Antibody changes at the interface with a Sphingobacterium RteC domain-containing protein

Target, the RteC domain-containing protein: MKYPLNKIIDKIHHQEEKFLSNSSCLIDAAKQMTFYLQGLLSAVKKYVLNEDLKNDEEEVQFFRTIKPQILGRLIYYNKVYRIDTTYAVTNGKMY

Starting antibody Fv, with the heavy and light chains each numbered sequentially: VH: EVQLVESGGGLVQPGGSLRLSCAASGFTRPPLFMSWVRQAPGKGLEWVSLINIIQGSTYYADSVKGRFTISRDNSKNTLYLQMNSLRAEDTAVYYCAREGPFPYDPNSRVWGQGTLVTVSS VL: DIQMTQSPSSLSASVGDRVTITCQASQDIYTILNWYQQKPGKAPKLLIYDALNLQTGVPSRFSGSGSGTDFTFTISSLQPEDIATYYCQQSLNFPYTFGQGTKVEIK

Co-folded model of the target and the binder:
């Protein structure tokens, strides 16, 4: 069942719109997105690597698609908004 | 209706100066970046300069550093490119472009139609 | 600087054909890659952002895939209005860089 992973990009986009709508400051919206993405990365990684739920196709989808999109955003926020993303990058590096 | 309109292009001699303007209208949110991208006749796209709207920092391609200055006037919602010491290789259509605050923003990734700069003796 | 190498430089295909264009980055850019379409005399138009996401209003025959250094852009069934030059662009690091473009023509 790949239902959660197929929706992750849509969830990221929805959350981006939500924080943009609710924030008067772009830096605050970016900080909220950074925090959200750190949690999302951890949760999706735990799901994908769970031995009881492990699915090779979902694992490939995570490492080829989902993880790079999350890490790319975190790197981008660090470079562009100067938001500390060290925790998320460390957690995503080898996991 | 969201729109970027460039102006200020024209014919100029080598060593001359020209100031391009980009007027933005119809946007409900500020961009993250505004940029200038150029295209020489029959050639590909080349990024020229960018300004971070939030932090005010500016960035330039090596080919234009020290000669071009990007700036903005928030009260007029206008982006500028001051081009000094122009060379024949600066001949191009110059596009103004707007980029959103995140990798995804459906209202922010907009380009103008361009303004032609010709540097010729 | 991050070099973007686009392939092929030009191609010719029939209406209805599947068209594939590739783009290779000189270093890991995750998925921070855009695909643009440019018709003669017009400004570039964003088709695909963040490697795989279709911009609003863009027909579903366009798609993108890839991450890291290797990216692919596909037109599933080429239409006459798709005659254009296509560019990939990375926006991870300054200077932002474009591939050299792929000119697509109808046979």
């Amino acid at each position: 069942m790949k239902y959660p992973l197929n929706k992750i990009i849509d969830k990221i986009h929805h959350q981006e719109e939500k924080f943009l709508s609710n924030s008067s400051c772009l830096i605050d919206a970016a900080k909220q997105m950074t925090f959200y993405l750190q949690g999302l990365l951890s949760a999706v990684k735990k799901y994908v690597l769970n031995e009881d739920l492990k699915n090779d196709e979902e694992e490939v989808q995570f490492f080829r698609t989902i993880k790079p999109q999350i890490l790319g955003r975190l790197i981008y926020y660090n470079k562009v908004y100067r938001i500390d993303t060290t925790y998320a990058v460390t957690n995503g590096k080898m996991y | 209706e969201v729109q970027l309109v460039e102006s200020g292009g024209g014919l100029v001699q080598p060593g001359g100066s020209l100031r391009l303007s980009c007027a933005a209208s119809g946007f409900t949110r500020p961009p993250l970046f505004m940029s200038w991208v150029r295209q020489a006749p029959g050639k590909g796209l080349e990024w020229v300069s960018l300004i971070n709207i939030i932090q005010g920092s500016t960035y330039y391609a090596d080919s234009v550093k020290g000669r071009f200055t990007i700036s903005r006037d928030n009260s007029k919602n206008t982006l500028y490119l001051q081009m000094n010491s122009l060379r024949a290789e600066d001949t191009a259509v110059y596009y103004c472009a707007r980029e959103g605050p995140f990798p995804y923003d459906p209202n922010s990734r907009v380009w103008g139609q361009g303004t032609l700069v010709t540097v010729s003796s | 600087d991050i070099q973007m190498t686009q392939s092929p430089s030009s191609l010719s295909a029939s209406v209805g054909d599947r068209v594939t264009i590739t783009c290779q980055a000189s270093q890991d850019i995750y998925t921070i890659l855009n695909w643009y379409q440019q018709k003669p005399g017009k400004a570039p138009k964003l088709l695909i952002y963040d490697a795989l996401n279709l911009q609003t209003g863009v027909p579903s025959r366009f798609s993108g895939s890839g991450s890291g250094t290797d990216f692919t852009f596909t037109i599933s069934s080429l239409q006459p209005e798709d005659i254009a030059t296509y560019y990939c662009q990375q926006s991870l690091n300054f200077p932002y860089t474009f591939g050299q473009g792929t000119k697509v023509e109808i046979k």

Every structure and every shift in binding described here is a prediction, not a measurement.

1. What follows from changing heavy asparagine 52 to arginine and light tyrosine 49 to proline? Result: The mutant scores far below the parent, here the starting design. In the parent, heavy Asn52 in CDR-H2 grazes target Val80, and light Tyr49 in the framework rests against target His13. The mutant cannot be placed reliably on the target. Arginine may crowd the site and proline may distort the framework, but their effects cannot be separated. Both changes are dropped.

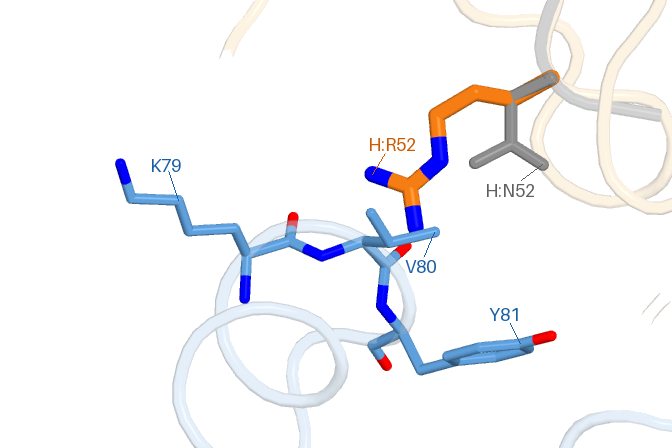
Heavy asparagine 52 to arginine, overlaid on the parent's pose near target Lys79, Val80 and Tyr81, with the old side chain gray, the new one orange and the target's residues blue. Dashes in these pictures mark polar contacts in a single prediction; a bond that most other predictions lack is treated as absent in the text.

2. How does heavy serine 57 to glutamate fare? Result: The change is predicted to be tolerated, with no clear gain. Heavy Ser57 in CDR-H2 has no lasting contact, whereas glutamate forms a salt bridge with Arg82 in a target loop. Other contacts come and go, and the heavy chain loses packing on target Leu20, Leu26 and Tyr77. These losses, or the cost of stripping water from two charges, may cancel the benefit. Serine stays.

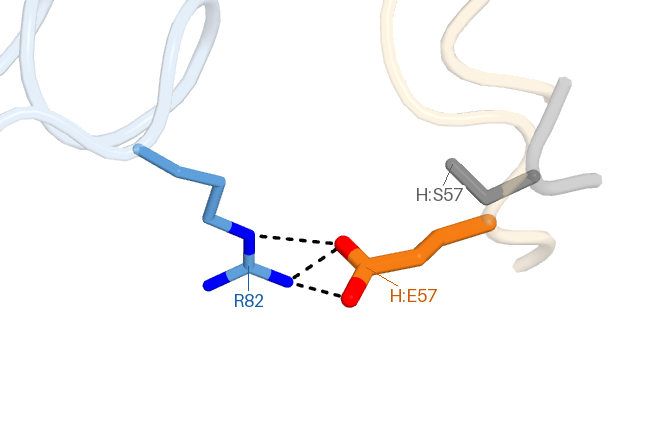
Heavy serine 57 to glutamate, with target Arg82.

3. What is the effect of light tyrosine 49 to histidine? Result: The mutant is superior by the score and becomes the parent. Light Tyr49 packs against target His13, while the smaller histidine ring only brushes it. With no contact gained, the contacts do not explain the improvement, though a smaller ring may fit this framework position more easily.

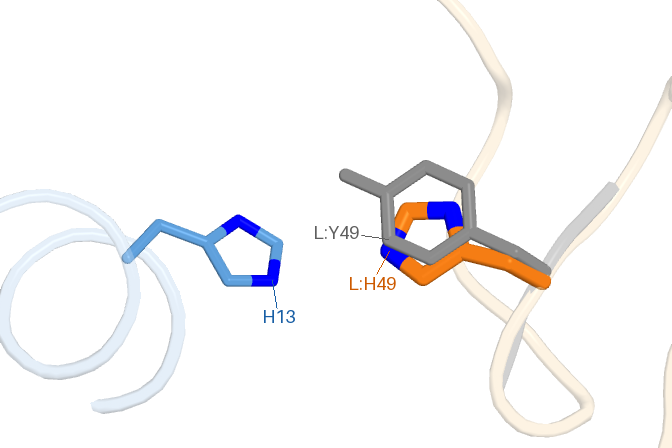
Light tyrosine 49 to histidine, with target His13.

4. What happens with heavy phenylalanine 33 to leucine? Result: The mutant scores level with the parent. Both side chains pack against target Val80 from CDR-H1, and nearby heavy Gln55 gains a hydrogen bond to target Arg82. The small, nonpolar valine seems as well served by an aliphatic partner as by an aromatic one. The parent is unchanged.

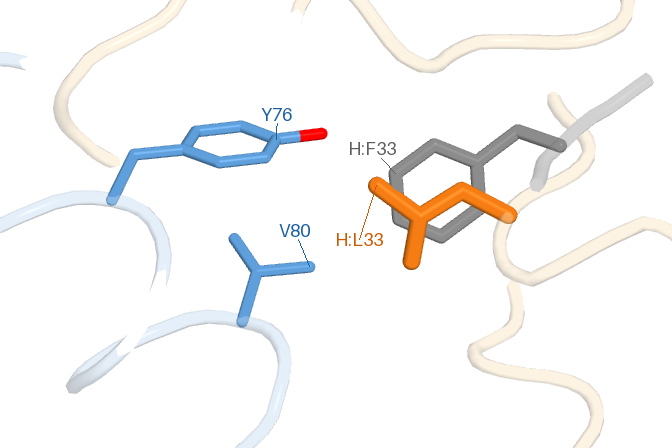
Heavy phenylalanine 33 to leucine, with target Tyr76 and Val80.

5. How does heavy glycine 100 to isoleucine compare with the parent? Result: It is predicted to be severely damaging. This CDR-H3 position makes only glancing contact with target Tyr76 in either form, so the contacts offer no explanation. Glycine permits backbone angles that branched isoleucine resists, and the loop may depend on them. Glycine stays.

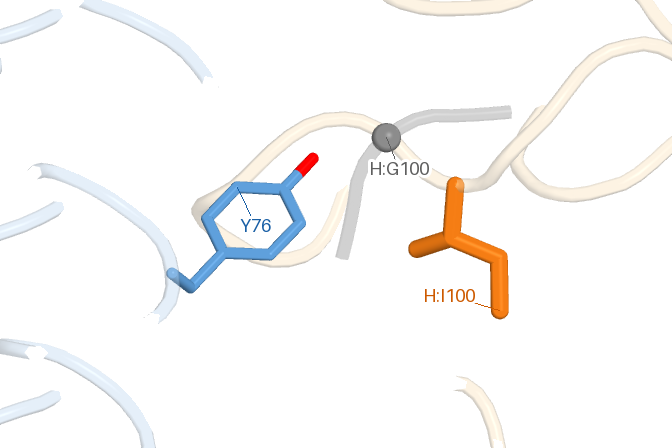
Heavy glycine 100 to isoleucine, with target Tyr76.

6. What comes of light leucine 92 to arginine? Result: The mutant is inferior by the score. Light Leu92 in CDR-L3 just reaches target Ile75, and arginine grazes both that residue and target Lys79. Neighboring light residues gain contacts with this pair, but heavy Phe102 leaves target Tyr77 and light Asn53 stops packing on target His13. A positive charge probably sits poorly between a hydrophobic side chain and a lysine. Leucine is retained.

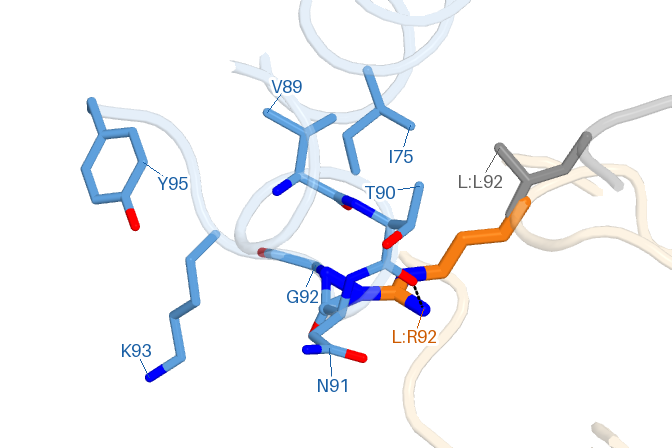
Light leucine 92 to arginine, with target residues including Ile75, Lys93 and Tyr95.

7. What does light tyrosine 30 to aspartate do? Result: The mutant scores far below the parent and is discarded. From CDR-L1, light Tyr30 lies across target Leu71, Gly72 and Ile75, a nonpolar patch on a helix. With aspartate, no dependable model of the complex emerges. A short, charged side chain is unlikely to replace a broad ring on such a surface.

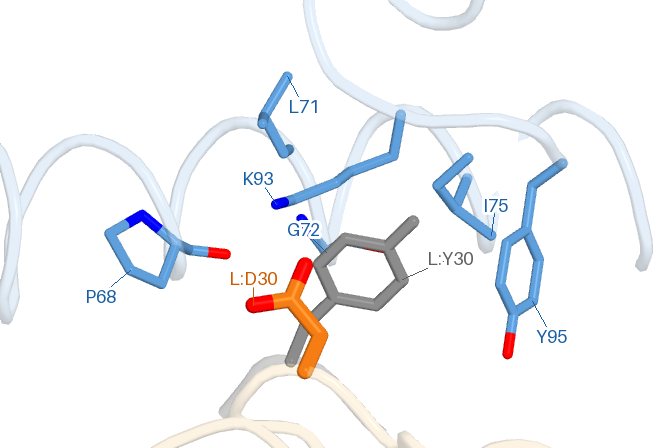
Light tyrosine 30 to aspartate, overlaid on the parent's pose near target residues including Leu71, Gly72 and Ile75.

8. How does light serine 91 to glycine turn out? Result: The change is predicted to be damaging. Light Ser91 in CDR-L3 is in faint contact with target Tyr76, while glycine makes a backbone hydrogen bond to target Lys79. However, the salt bridge from light Asp50 to target Arg73 disappears, as does the packing of light Tyr30 on target Gly72 and heavy Phe102 on target Tyr77. Serine may help hold the surrounding loops in place, and it stays.

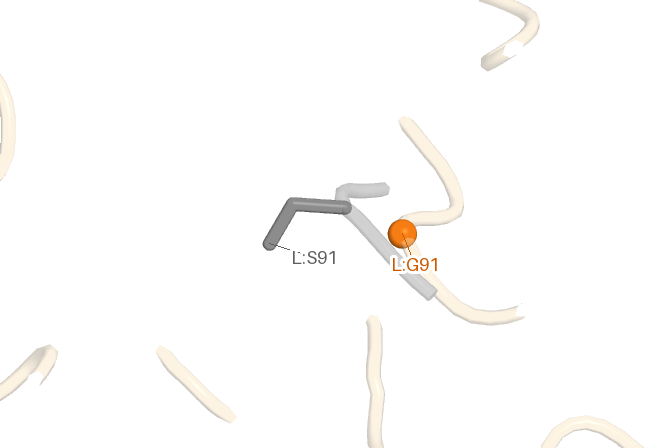
Light serine 91 to glycine, with no target residue near enough to be drawn.

9. What is the outcome of heavy proline 101 to alanine together with heavy tyrosine 104 to valine? Result: This CDR-H3 mutant scores below the parent. Heavy Pro101 packs on target Tyr76, whereas alanine hydrogen-bonds to it through the backbone and packs on target Leu26. Heavy Tyr104 rests on target His13 and has a backbone hydrogen bond with target Glu16. Valine loses that bond and lies against target His13, Glu16 and Glu17. The antibody shifts, and heavy Phe33 leaves target Val80. A looser loop or a nonpolar group beside acids could be responsible, and neither change is kept.

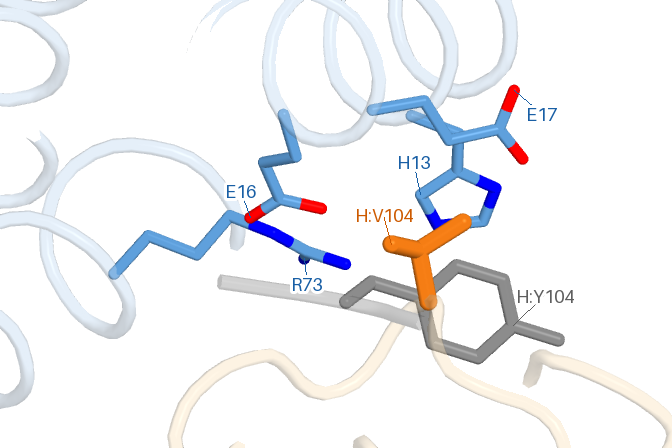
Heavy tyrosine 104 to valine, with target His13, Glu16, Glu17 and Arg73.

10. What follows from heavy proline 103 to leucine with light leucine 52 to alanine? Result: The mutant is far inferior by the score. In the parent, heavy Pro103 in CDR-H3 nestles against target Glu16, Leu20 and Tyr77, and light Leu52 in CDR-L2 packs on target Thr65 and Gln69. The mutant's position on the target is uncertain. It gives up both a loop-stiffening ring and nonpolar bulk, and either loss might matter. The parent stands.

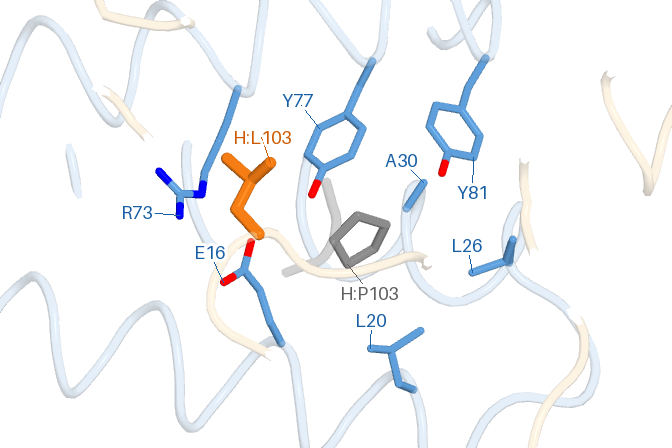
Heavy proline 103 to leucine, overlaid on the parent's pose near target residues including Glu16, Leu20 and Tyr77.

11. How does heavy tyrosine 104 to arginine fare? Result: The change is predicted to be advantageous and is carried forward. Arginine keeps tyrosine's packing on target His13 and trades the backbone hydrogen bond with target Glu16 for a salt bridge with target Glu17. A long, positive side chain plausibly suits this acidic stretch of helix. Elsewhere, heavy Phe102 moves from target Tyr77 to Glu17, light Thr31 gains a hydrogen bond to the backbone of target Pro68, and light Tyr30 loses some packing.

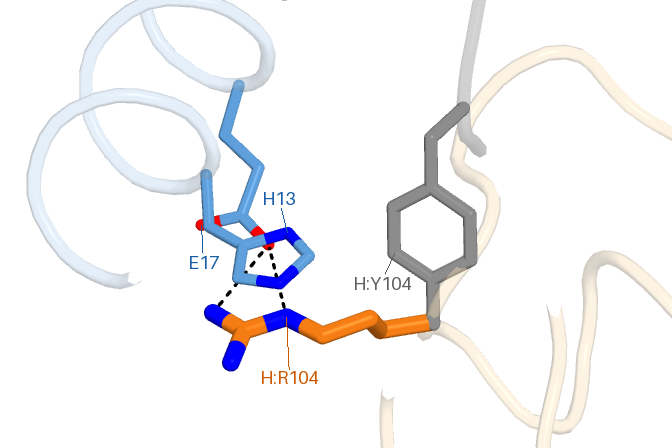
Heavy tyrosine 104 to arginine, with the parent overlaid on the mutant's pose near target His13 and Glu17.

12. What happens when heavy phenylalanine 33 to leucine is paired with light threonine 31 to alanine? Result: The mutant scores above the parent and replaces it. Heavy Leu33 preserves the packing on target Val80. In CDR-L1, light Ala31 gives up threonine's hydrogen bond to the backbone of target Pro68 but fits against both target Pro68 and Gln69. Light Tyr30 regains target Leu71, and heavy Asn52 bonds to the backbone of target Val80, although heavy Ile54 loses its packing on target Tyr81. The leucine change was neutral in mutant 4, which hints that the small alanine helps, but the parent differed and alanine is untested alone.

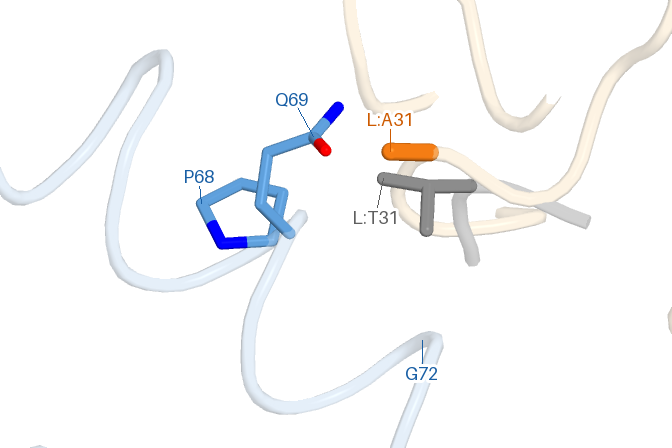
Light threonine 31 to alanine, with target Pro68, Gln69 and Gly72.

13. What is the effect of light leucine 52 to isoleucine? Result: The mutant is about equal to the parent by the score. Isoleucine keeps leucine's packing on target Gln69 and also reaches target Ile9. The two side chains match in size and hydrophobicity, and the extra contact appears to add little. Leucine stays.

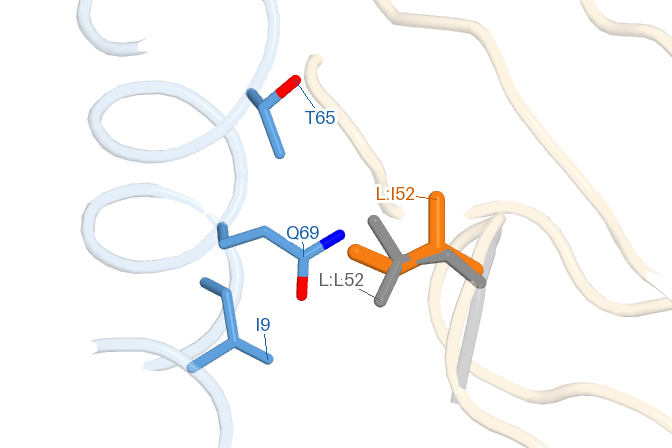
Light leucine 52 to isoleucine, with target Ile9, Thr65 and Gln69.

14. What comes of light histidine 49 to aspartate with light leucine 52 to tyrosine? Result: The pair is predicted to be highly damaging. Light position 49 has no persistent target contact with either residue, and light Tyr52 merely skims target Gln69, where leucine packs. The heavy chain also loses contacts with target Glu16, Leu20 and Tyr76. Either the new charge or the larger ring may unsettle the fit. Both changes are dropped.

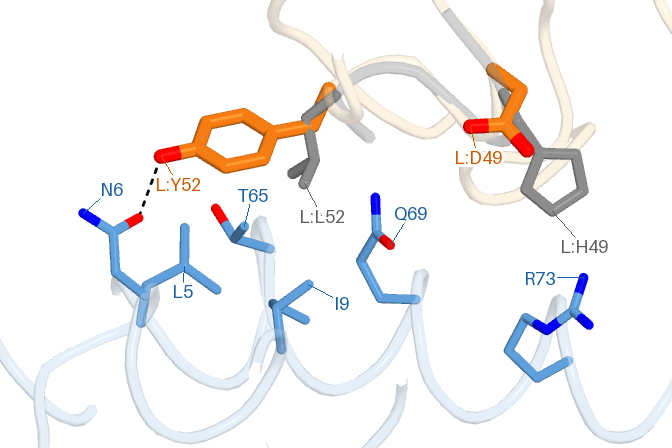
Light leucine 52 to tyrosine and light histidine 49 to aspartate, with target residues including Ile9, Thr65, Gln69 and Arg73.

15. How does heavy isoleucine 54 to leucine compare with the parent? Result: It is predicted to be tolerated but no better. Heavy Ile54 in CDR-H2 loosely borders target Ile27, Val80 and Tyr81, and leucine settles against the tyrosine. Hydrogen bonds from heavy Arg29 to the backbone of target Leu20 and from light Tyr96 to target Lys79 are lost, perhaps offsetting the closer packing. Isoleucine is retained.

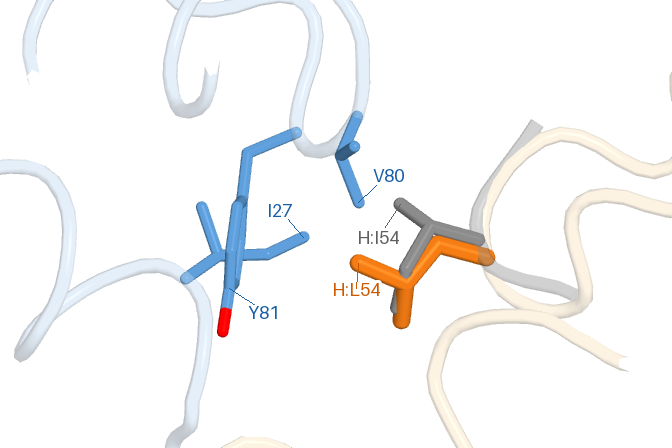
Heavy isoleucine 54 to leucine, with target Ile27, Val80 and Tyr81.

16. What does heavy arginine 104 to glycine do? Result: The mutant scores below the parent, so arginine stays. Glycine loses both the packing on target His13 and the salt bridge with target Glu17. Heavy Glu99 also loses its hydrogen bond to target Tyr76, and heavy Pro103 leaves target Glu16. New heavy-chain contacts with target Ile27 and Tyr81 apparently do not compensate, which supports a useful role for the arginine side chain.

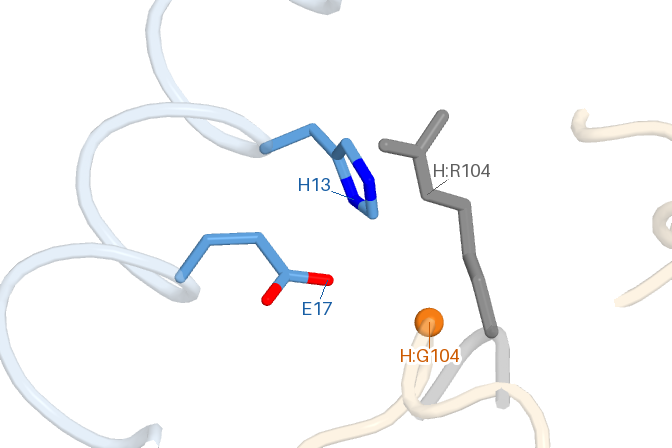
Heavy arginine 104 to glycine, with target His13 and Glu17.

The best design is mutant 12, which scores far above the start and has a confidently predicted interface. It carries heavy Leu33, heavy Arg104, light Ala31 and light His49.

Its sequence is: VH: EVQLVESGGGLVQPGGSLRLSCAASGFTRPPLLMSWVRQAPGKGLEWVSLINIIQGSTYYADSVKGRFTISRDNSKNTLYLQMNSLRAEDTAVYYCAREGPFPRDPNSRVWGQGTLVTVSS VL: DIQMTQSPSSLSASVGDRVTITCQASQDIYAILNWYQQKPGKAPKLLIHDALNLQTGVPSRFSGSGSGTDFTFTISSLQPEDIATYYCQQSLNFPYTFGQGTKVEIK

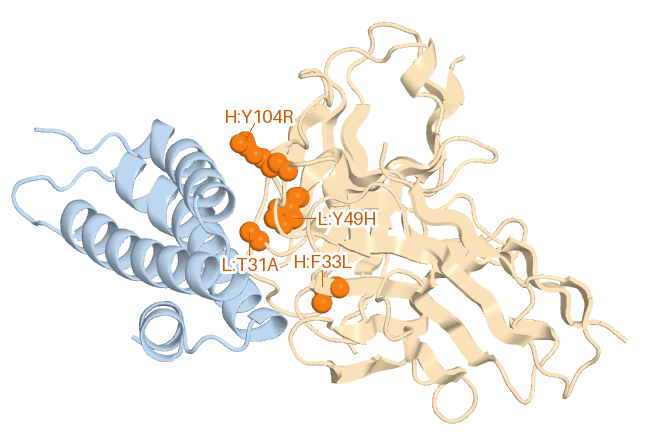
The whole final complex, with the target pale blue, the antibody pale orange and the side chains that differ from the start as orange spheres.

Against this target, the predictions favor nonpolar cover on the helix running from Pro68 to Tyr81. The ring of light Tyr30 covers target Leu71 and Ile75, supported by light Ile32 and Leu92. Small light Ala31 fits against target Pro68 and Gln69, and light position 52 accepts leucine or isoleucine. Heavy Leu32 packs on target Tyr76, Val80 and Tyr81, with leucine or phenylalanine suitable at heavy position 33. Hydrogen bonds from heavy Asn52 and Gln55 and from CDR-L3 accompany this packing around target Lys79 and Val80.

On the helix bearing target His13, Glu16 and Glu17, the predictions favor arginine at heavy position 104, with heavy Phe102 and Pro103 packing alongside. They also favor keeping heavy Gly100 and light Ser91, and prefer histidine to tyrosine at light position 49, although none of these makes much side-chain contact.

The models argue against aspartate at light position 30, arginine at light position 92, isoleucine at heavy position 100 and glycine at heavy position 104. Replacing the CDR-H3 prolines, or putting proline or aspartate at light position 49, also looks risky, though the evidence comes only from paired changes. An added contact, even a salt bridge to target Arg82, is not enough on its own to improve predicted binding.